Q: What are the two sequences?

A: The target is a Novosphingobium protein containing a peptidase M10 serralysin C-terminal domain, shown here possibly only in part: MTTFDTTVRGTAGNDVLGSTSTSLNQLIRAGAGDDVLRGGKGDDRLVGGAGDDIMSGGKGADQFYFNSADVGAGQTDTDRIVDLNFADGDTIVFDNYGAGFFADKAGLNAFDGGNDAIVSSFAGLKNLVNGSGGAVTAANGGNNLLILTITYDTDHTQIIRISNGWAGFDGSVI

The starting design is an 81-residue minibinder: DFNRMDFADAFIKFLDKNKGKKAILKDPFGKYTAYLSYDDKKKIFSILVVNNKTGKSKSKIYQVKDENEAIRLGIEILKKQ

Co-folded model of the target and the binder:
């Protein structure tokens, strides 16, 4: 289904990746380290990997991809999405979180038909938070910042800071 | 101190507007103001950091390969403040 015109791979170090001068659909896999990922134009997938990453999808329908393997035991990873726009077709993808973690949460679409989720709207995001039993929480970070905290496998924490996301989240009715 | 994520957020948004004067970034405590610009035709990244209390400033101009190098350099420079 999803094919990409090019793949951009980072290193274990802190990288700045992606090209904004092209309309190519990029798969950007940053790896370990504290990375900056830029999709630019095109329909891109942004995979921050381990570490504290900053992701800009830019124009087009972009996927902000999060995998449970991104966070080690007892670790907290903090990522930032700077320009999430669901109206452009952007999504947040959660993959590999285990059986039942995202299952039966209303308003979510499966990424690969099983133990994952695709969030394509603030209503879907609110349903994820409300249906999580506290495993996913949302907070107002001020200045319209939405802070999502996902806790799984007892001691793994993924924080996703969504710039300009609070008003849309808070205003959603489910 | 400047926050890496706030810098990247602000500077990427400035670059994406396609016609920039200067991006202005203030650290959370108001100690420093950074003025950033990028000229895509000349491939020049400029950064001016001002200590708001003393008025002392430090500026540098870099010839860079692309916008991504400008972002990387900005992060490095602002970490030292």
């Amino acid at each position: 289904m999803t094919t990409f015109d090019t793949t951009v791979r980072g290193t274990a170090g802190n990288d700045v990746l992606g090209s904004t001068s092209t309309s190519l659909n990029q798969l950007i896999r940053a790896g370990a380290g504290d990375d900056v990922l830029r999709g630019g134009k095109g329909d891109d997938r942004l995979v921050g990997g381990a570490g504290d990453d900053i992701m800009s999808g830019g124009k087009g329908a972009d996927q902000f991809y999060f995998n449970s393997a991104d966070v080690g035991a007892g670790q907290t990873d903090t990522d930032r999405i700077v320009d999430l726009n669901f109206a452009d077709g952007d999504t947040i993808v959660f993959d590999n979180y285990g059986a039942g973690f995202f299952a039966d949460k209303a308003g979510l679409n499966a990424f690969d038909g099983g133990n994952d989720a695709i969030v394509s709207s603030f209503a879907g995001l609110k349903n994820l938070v409300n249906g999580s039993g506290g495993a996913v929480t949302a907070a107002n970070g001020g200045n319209n910042l939405l802070i999502l905290t996902i806790t799984y496998d007892t001691d793994h924490t993924q924080i996703i800071r969504i710039s300009n996301g609070w008003a849309g989240f808070d205003g959603s009715v489910i | 101190d400047f926050n890496r994520m706030d810098f990247a957020d602000a500077f990427i948004k400035f670059l994406d507007k396609n016609k920039g004067k200067k991006a202005i970034l203030k650290d959370p405590f108001g100690k420093y103001t950074a003025y950033l610009s990028y000229d895509d035709k000349k491939k020049i990244f400029s950064i001016l950091v001002v200590n708001n209390k003393t008025g002392k400033s430090k500026s540098k101009i870099y010839q860079v390969k692309d916008e991504n190098e400008a972002i990387r350099l900005g992060i490095e420079i602002l970490k030292k403040q």

Q: Where do they meet?

A: Two binder helices lie across the target's strands and loops. On the first, Arg4 hydrogen-bonds to the backbone of target Asp52, Met5 and Ala8 rest against target Ile54, and Asp6 and Asp9 form salt bridges with target Arg80. Further along, binder Lys13 meets target Val82, while Ile12 and Asp16 meet target Arg38. The second helix also reaches that arginine, through Glu67, Asn68 and Ile71, and covers target Val16 with Asn68, Ile71 and Arg72.

All structures and effects here are computed, with each outcome coming from a comparison of predicted interfaces rather than a measurement.

Q: What do the binder substitutions Met5→Glu and Ile77→Val do?

A: The variant scores about level with the starting design, which remains the parent sequence. Met5 lies against target Asp52, Ile54, Asp79 and Arg80. Glutamate gives up the two aspartates but adds salt bridges to target Arg80 and Arg161, so charge pairing may offset lost packing. Binder position 77 has no consistent target contact either way.

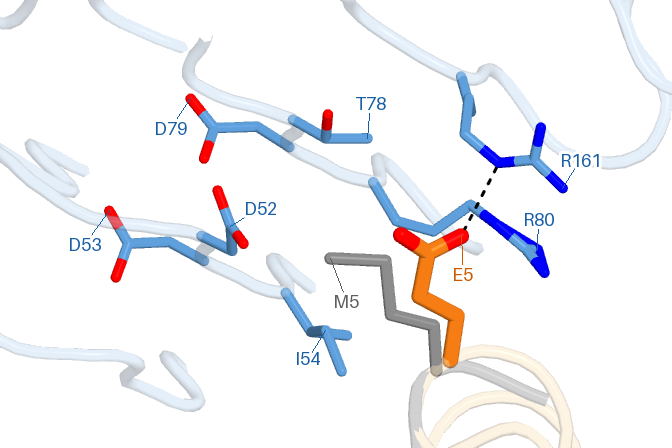
Met5→Glu near target Asp52, Ile54, Arg80 and Arg161, with the old side chain gray, the new one orange and target residues blue. Only one of the repeated predictions is pictured each time, with dashes for its possible hydrogen bonds; the text follows the consensus of the predictions, so the two can differ.

Q: What about Asp9→Glu with Leu36→Val?

A: This pair is predicted to stabilize the complex and becomes the parent sequence. Like aspartate, Glu9 pairs with target Arg80, touches Val82 and hydrogen-bonds to Ser163. Its extra length may ease that geometry, but the contacts do not explain the gain, and binder Val36, a strand residue off the interface, could contribute. Elsewhere, binder Ala8 leaves target Ile54, and Asp16 no longer sits near the like charge of target Asp83.

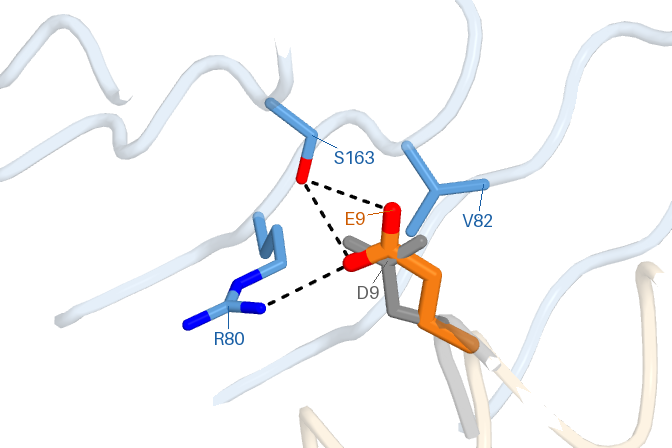
Asp9→Glu beside target Arg80, Val82 and Ser163.

Q: And Ile12→Trp with Asn68→Tyr?

A: They score far below the parent sequence, and the binder has no reliable placement. In the parent, Ile12 leans on target Arg38, while Asn68 touches target Val16 and hydrogen-bonds to Arg38 and the Gly18 backbone. Two bulky rings may simply not fit there.

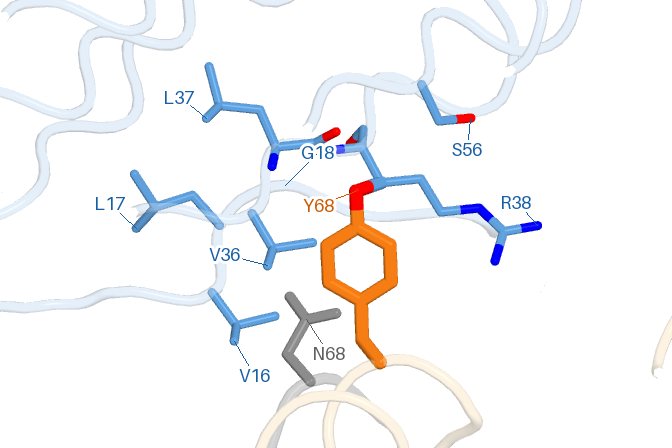
Asn68→Tyr among target Val16, Gly18 and Arg38.

Q: How do Met5→Leu and Leu15→Gln fare?

A: Predicted binding is greatly diminished. Leu5 retains only target Ile54 from methionine's contacts, and binder Arg4 loses its packing on that residue. Gln15 also drops leucine's faint touch on target Arg38. A shorter, branched side chain at position 5 may lack the reach, though either substitution could be responsible.

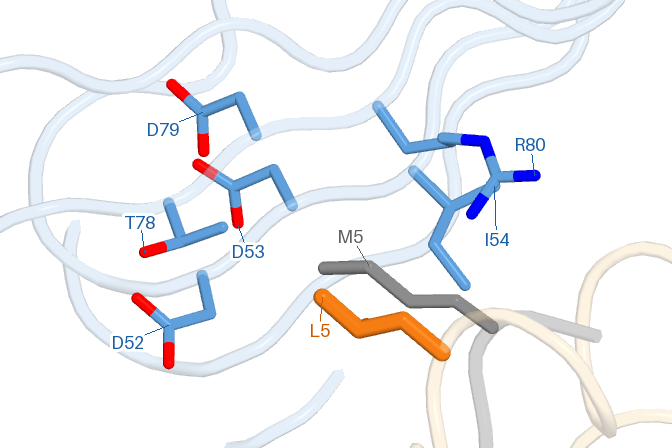
Met5→Leu near target Asp52, Ile54, Asp79 and Arg80.

Q: What happens with Met5→Val and Leu15→His?

A: The complex is predicted to be strongly destabilized. Val5 reaches target Ile54 and Arg80 but neither aspartate, His15 has no lasting target contact, and binder Lys13 stops packing against target Val82. Both this variant and the previous one replace Leu15 with a polar residue, so disturbed packing within the binder is another plausible cause.

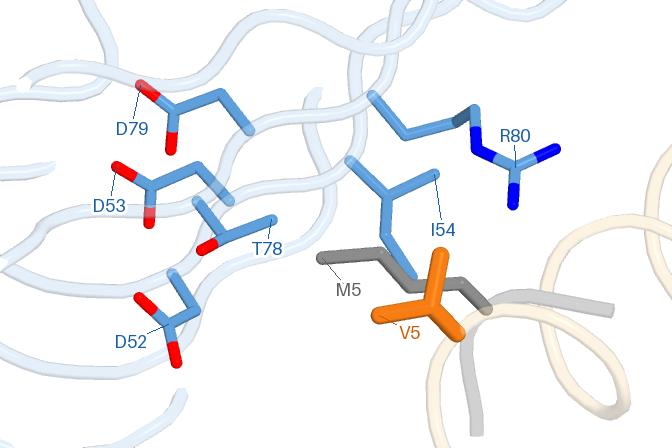
Met5→Val near target Asp52, Ile54, Asp79 and Arg80.

Q: What comes of Asp27→Phe and Lys60→Phe?

A: They are predicted to boost binding greatly, and this variant becomes the parent sequence. Both positions lie in binder strands and make no sustained target contact before or after. The interface changes little: binder Ala8 regains target Ile54, and Met5 loses target Asp79. Phenylalanine suits strands and might firm up the fold that supports the helices, but that is an inference, and neither substitution can be credited alone.

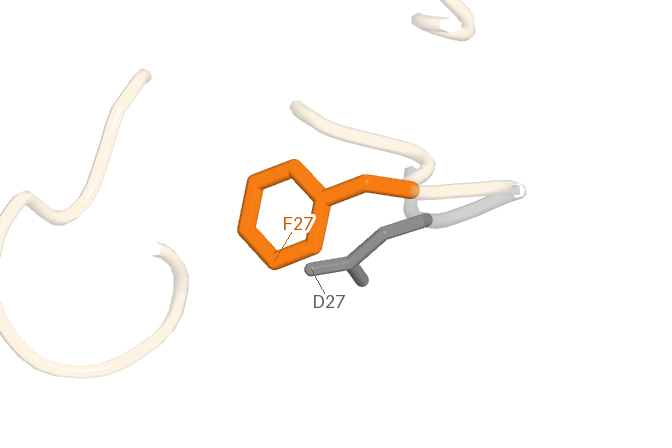
Asp27→Phe, with no target residue close enough to be drawn.

Q: What do Glu9→Leu and Asp16→Glu do?

A: The variant falls far below the new parent sequence in score. Leu9 still touches target Val82 but cannot form the salt bridge to Arg80 or the hydrogen bond to Ser163. Glu16 only grazes target Arg38, where aspartate made a salt bridge. Binder Lys13 also loses its hydrogen bond to the target Val82 backbone. Loosening the helix at both arginines at once probably explains the drop.

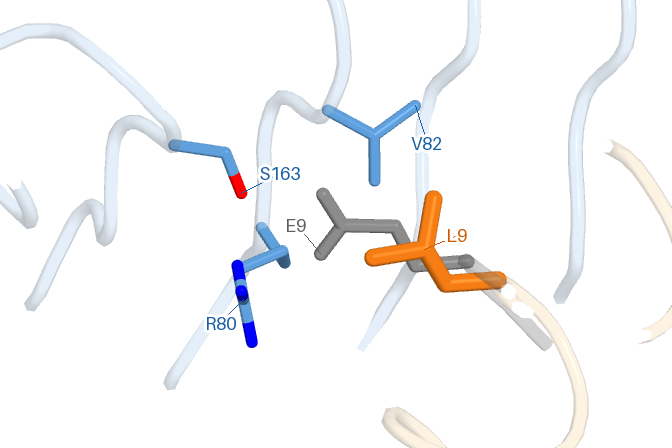
Glu9→Leu beside target Arg80, Val82 and Ser163.

Q: And Leu15→Ile with Glu67→Arg?

A: A large destabilization is predicted. Ile15 brushes target Arg38 much as leucine does. Arg67, however, replaces a salt bridge to that arginine with a like charge and only glancing contact, and binder Ile12 loses its hold there too. The charge reversal is the likelier cause, although it is not isolated.

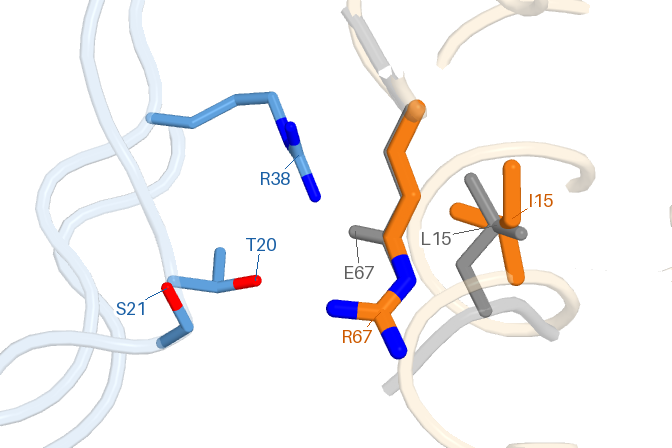
Glu67→Arg and Leu15→Ile near target Thr20, Ser21 and Arg38.

Q: How about Arg4→Ala with Glu9→Pro?

A: These are predicted to diminish binding sharply. Ala4 loses the hydrogen bond to the target Asp52 backbone. Pro9 contacts target Ile54 and Val82 but forfeits the polar links to Arg80 and Ser163, and binder Lys13 lets go of target Val82. Proline also lacks the backbone hydrogen that a helix uses for bonding, so it may distort this segment.

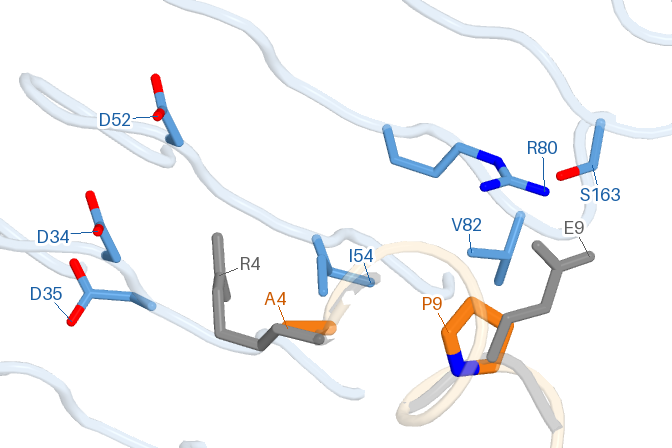
Glu9→Pro and Arg4→Ala near target Asp52, Ile54, Arg80, Val82 and Ser163.

Q: What about Ile12→Glu with Asn68→Tyr?

A: This variant scores far below the parent sequence, and its position on the target is uncertain. Glutamate might seem a natural partner for target Arg38, but it replaces isoleucine's nonpolar packing, while tyrosine displaces a compact hydrogen-bonding residue. Tyr68 appears in both poorly placed variants so far, which casts suspicion on it without clearing the position 12 substitutions.

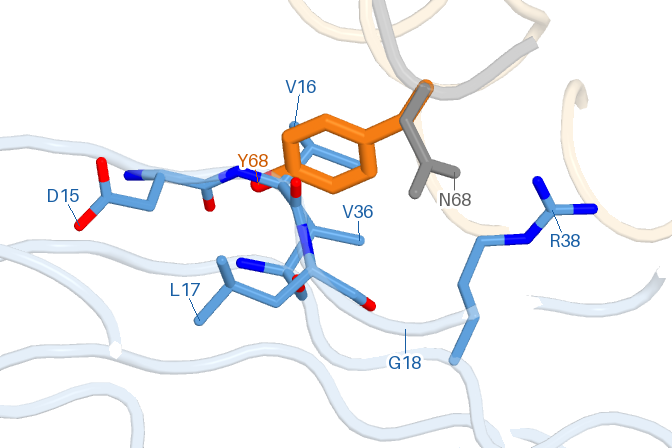
Asn68→Tyr laid onto the parent's pose, near target Val16, Gly18 and Arg38.

Q: What follows from Glu9→Leu with Asn68→Val?

A: Predicted binding is essentially unchanged, and the parent sequence stays. The binder shifts on the target. Leu9 rests on target Arg80 and Val82, and Val68 on target Val16, Leu17 and Gly18, both without the former polar bonds. Binder Arg4 and Met5 move from target Asp52 to Asp34. The new packing apparently compensates, so neither Glu9 nor Asn68 is indispensable.

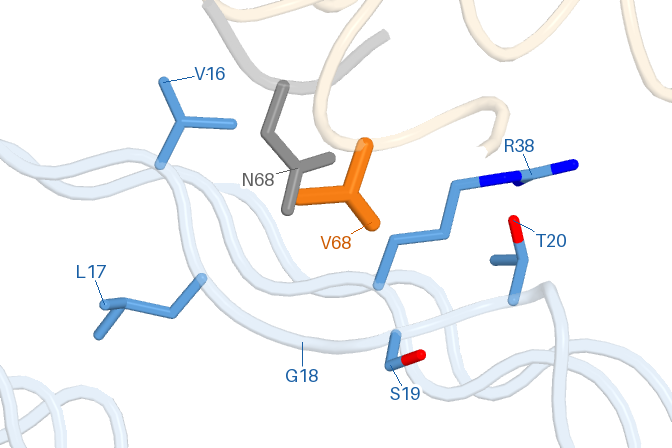
Asn68→Val beside target Val16, Leu17, Gly18 and Arg38.

Q: And Ile71→Leu with Arg72→Gln?

A: The pair scores below the parent sequence. Ile71 spans target Val16 and Arg38, whereas leucine reaches only Val16. Gln72 keeps arginine's contact with target Val16 and adds a hydrogen bond to the Asn14 backbone, while binder Glu67 gains one to target Thr20. These additions seem not to repay the lost packing, which includes binder Ala8 against target Ile54.

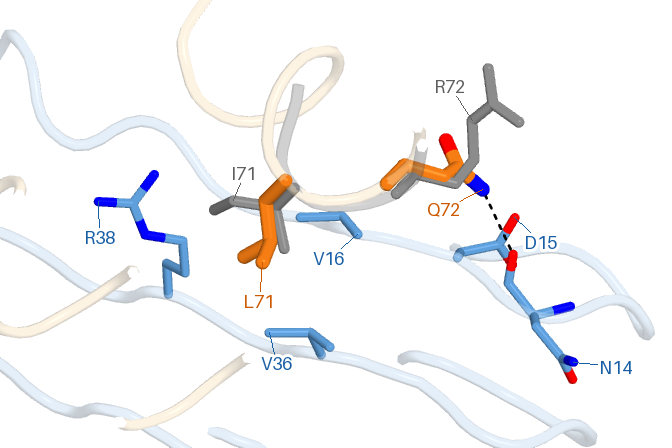
Ile71→Leu and Arg72→Gln near target Asn14, Val16 and Arg38.

Q: What do Glu9→Met and Asn68→Leu do?

A: They are predicted to destabilize the complex severely. Met9 touches only target Arg80. Leu68 spreads across target Val16, Leu17, Gly18, Thr20 and Arg38, but without hydrogen bonds, and binder Arg4 again moves from target Asp52 to Asp34. The Leu9 and Val68 variant sheds the same polar bonds at little cost, so shape or the lost contact between position 9 and target Val82 may make the difference.

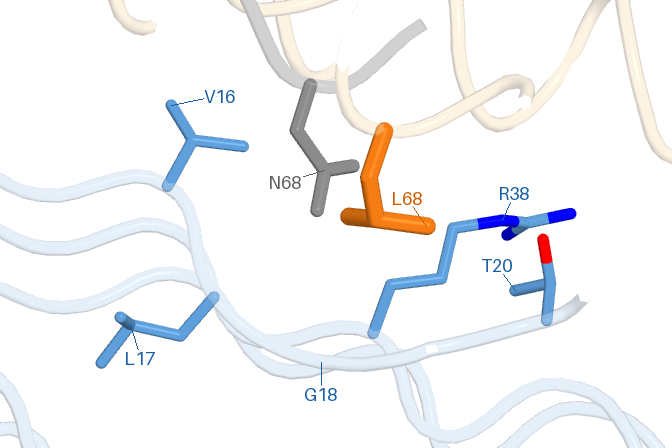
Asn68→Leu among target Val16, Leu17, Gly18, Thr20 and Arg38.

Q: How do Glu9→Arg and Asp16→Ser fare?

A: Binding is predicted to diminish steeply, with no dependable binding arrangement. The parent's Glu9 and Asp16 pair with target Arg80 and Arg38, respectively. Reversing one charge and removing the other plausibly turns attraction into repulsion.

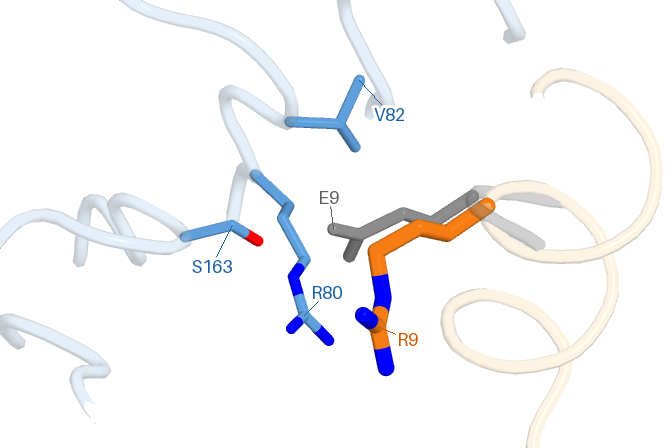
Glu9→Arg beside target Arg80, Val82 and Ser163.

Q: What about Arg4→Ala with Glu9→Asp?

A: The result scores far below the parent sequence. Asp9 preserves the links to target Arg80, Val82 and Ser163, while Ala4 loses the bond to the target Asp52 backbone and only skims Ile54. That points toward the loss of Arg4, though the shorter acid may share the cost.

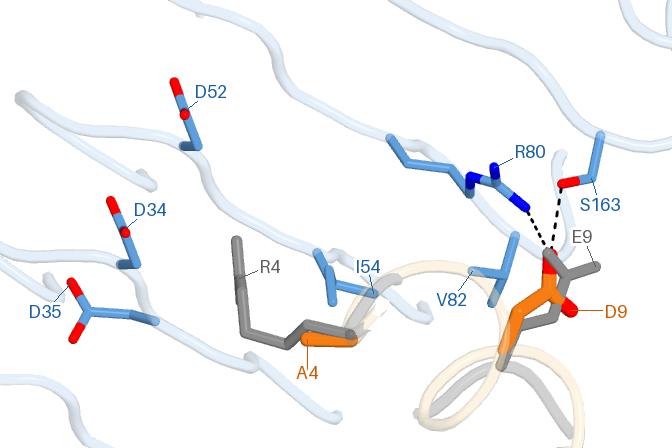
Glu9→Asp and Arg4→Ala near target Asp52, Ile54, Arg80, Val82 and Ser163.

Q: Which design is best overall?

A: It carries Asp9→Glu, Asp27→Phe, Leu36→Val and Lys60→Phe, scores far above the start and has a confidently predicted interface: DFNRMDFAEAFIKFLDKNKGKKAILKFPFGKYTAYVSYDDKKKIFSILVVNNKTGKSKSFIYQVKDENEAIRLGIEILKKQ

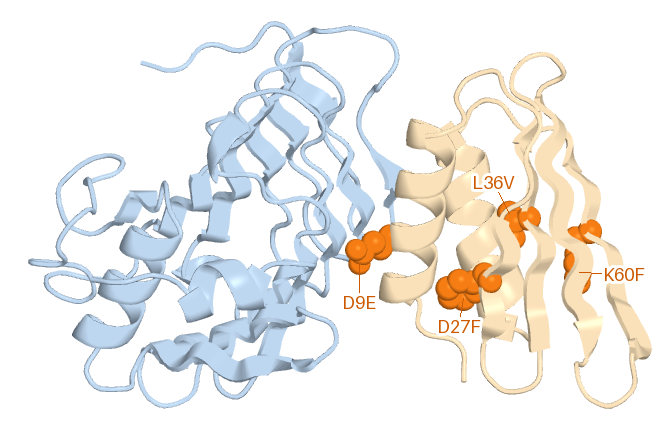
The final complex, with the target pale blue, the binder pale orange and side chains that differ from the start as orange spheres.

Q: What does this target want from a binder?

A: The predictions favor acids facing its two arginines: binder Asp6 and Glu9 at target Arg80, and Asp16 and Glu67 at target Arg38. They favor nonpolar packing alongside, with binder Met5 and Ala8 on target Ile54, Ile12 on Arg38, and Ile71 across Val16 and Arg38. Binder Arg4, Lys13 and Asn68 supply hydrogen bonds to the target backbone. Behind the interface, the phenylalanine pair at binder positions 27 and 60 accompanies the largest gain.

Because substitutions come in pairs, the warnings are tentative. The predictions disfavor positive charges facing the target's arginines, proline within the first helix, trimming binder Arg4, large side chains at position 68, and short branched residues at position 5 combined with polar ones at 15. Nonpolar replacements at positions 9 and 68 hold level only as leucine with valine, in a shifted pose.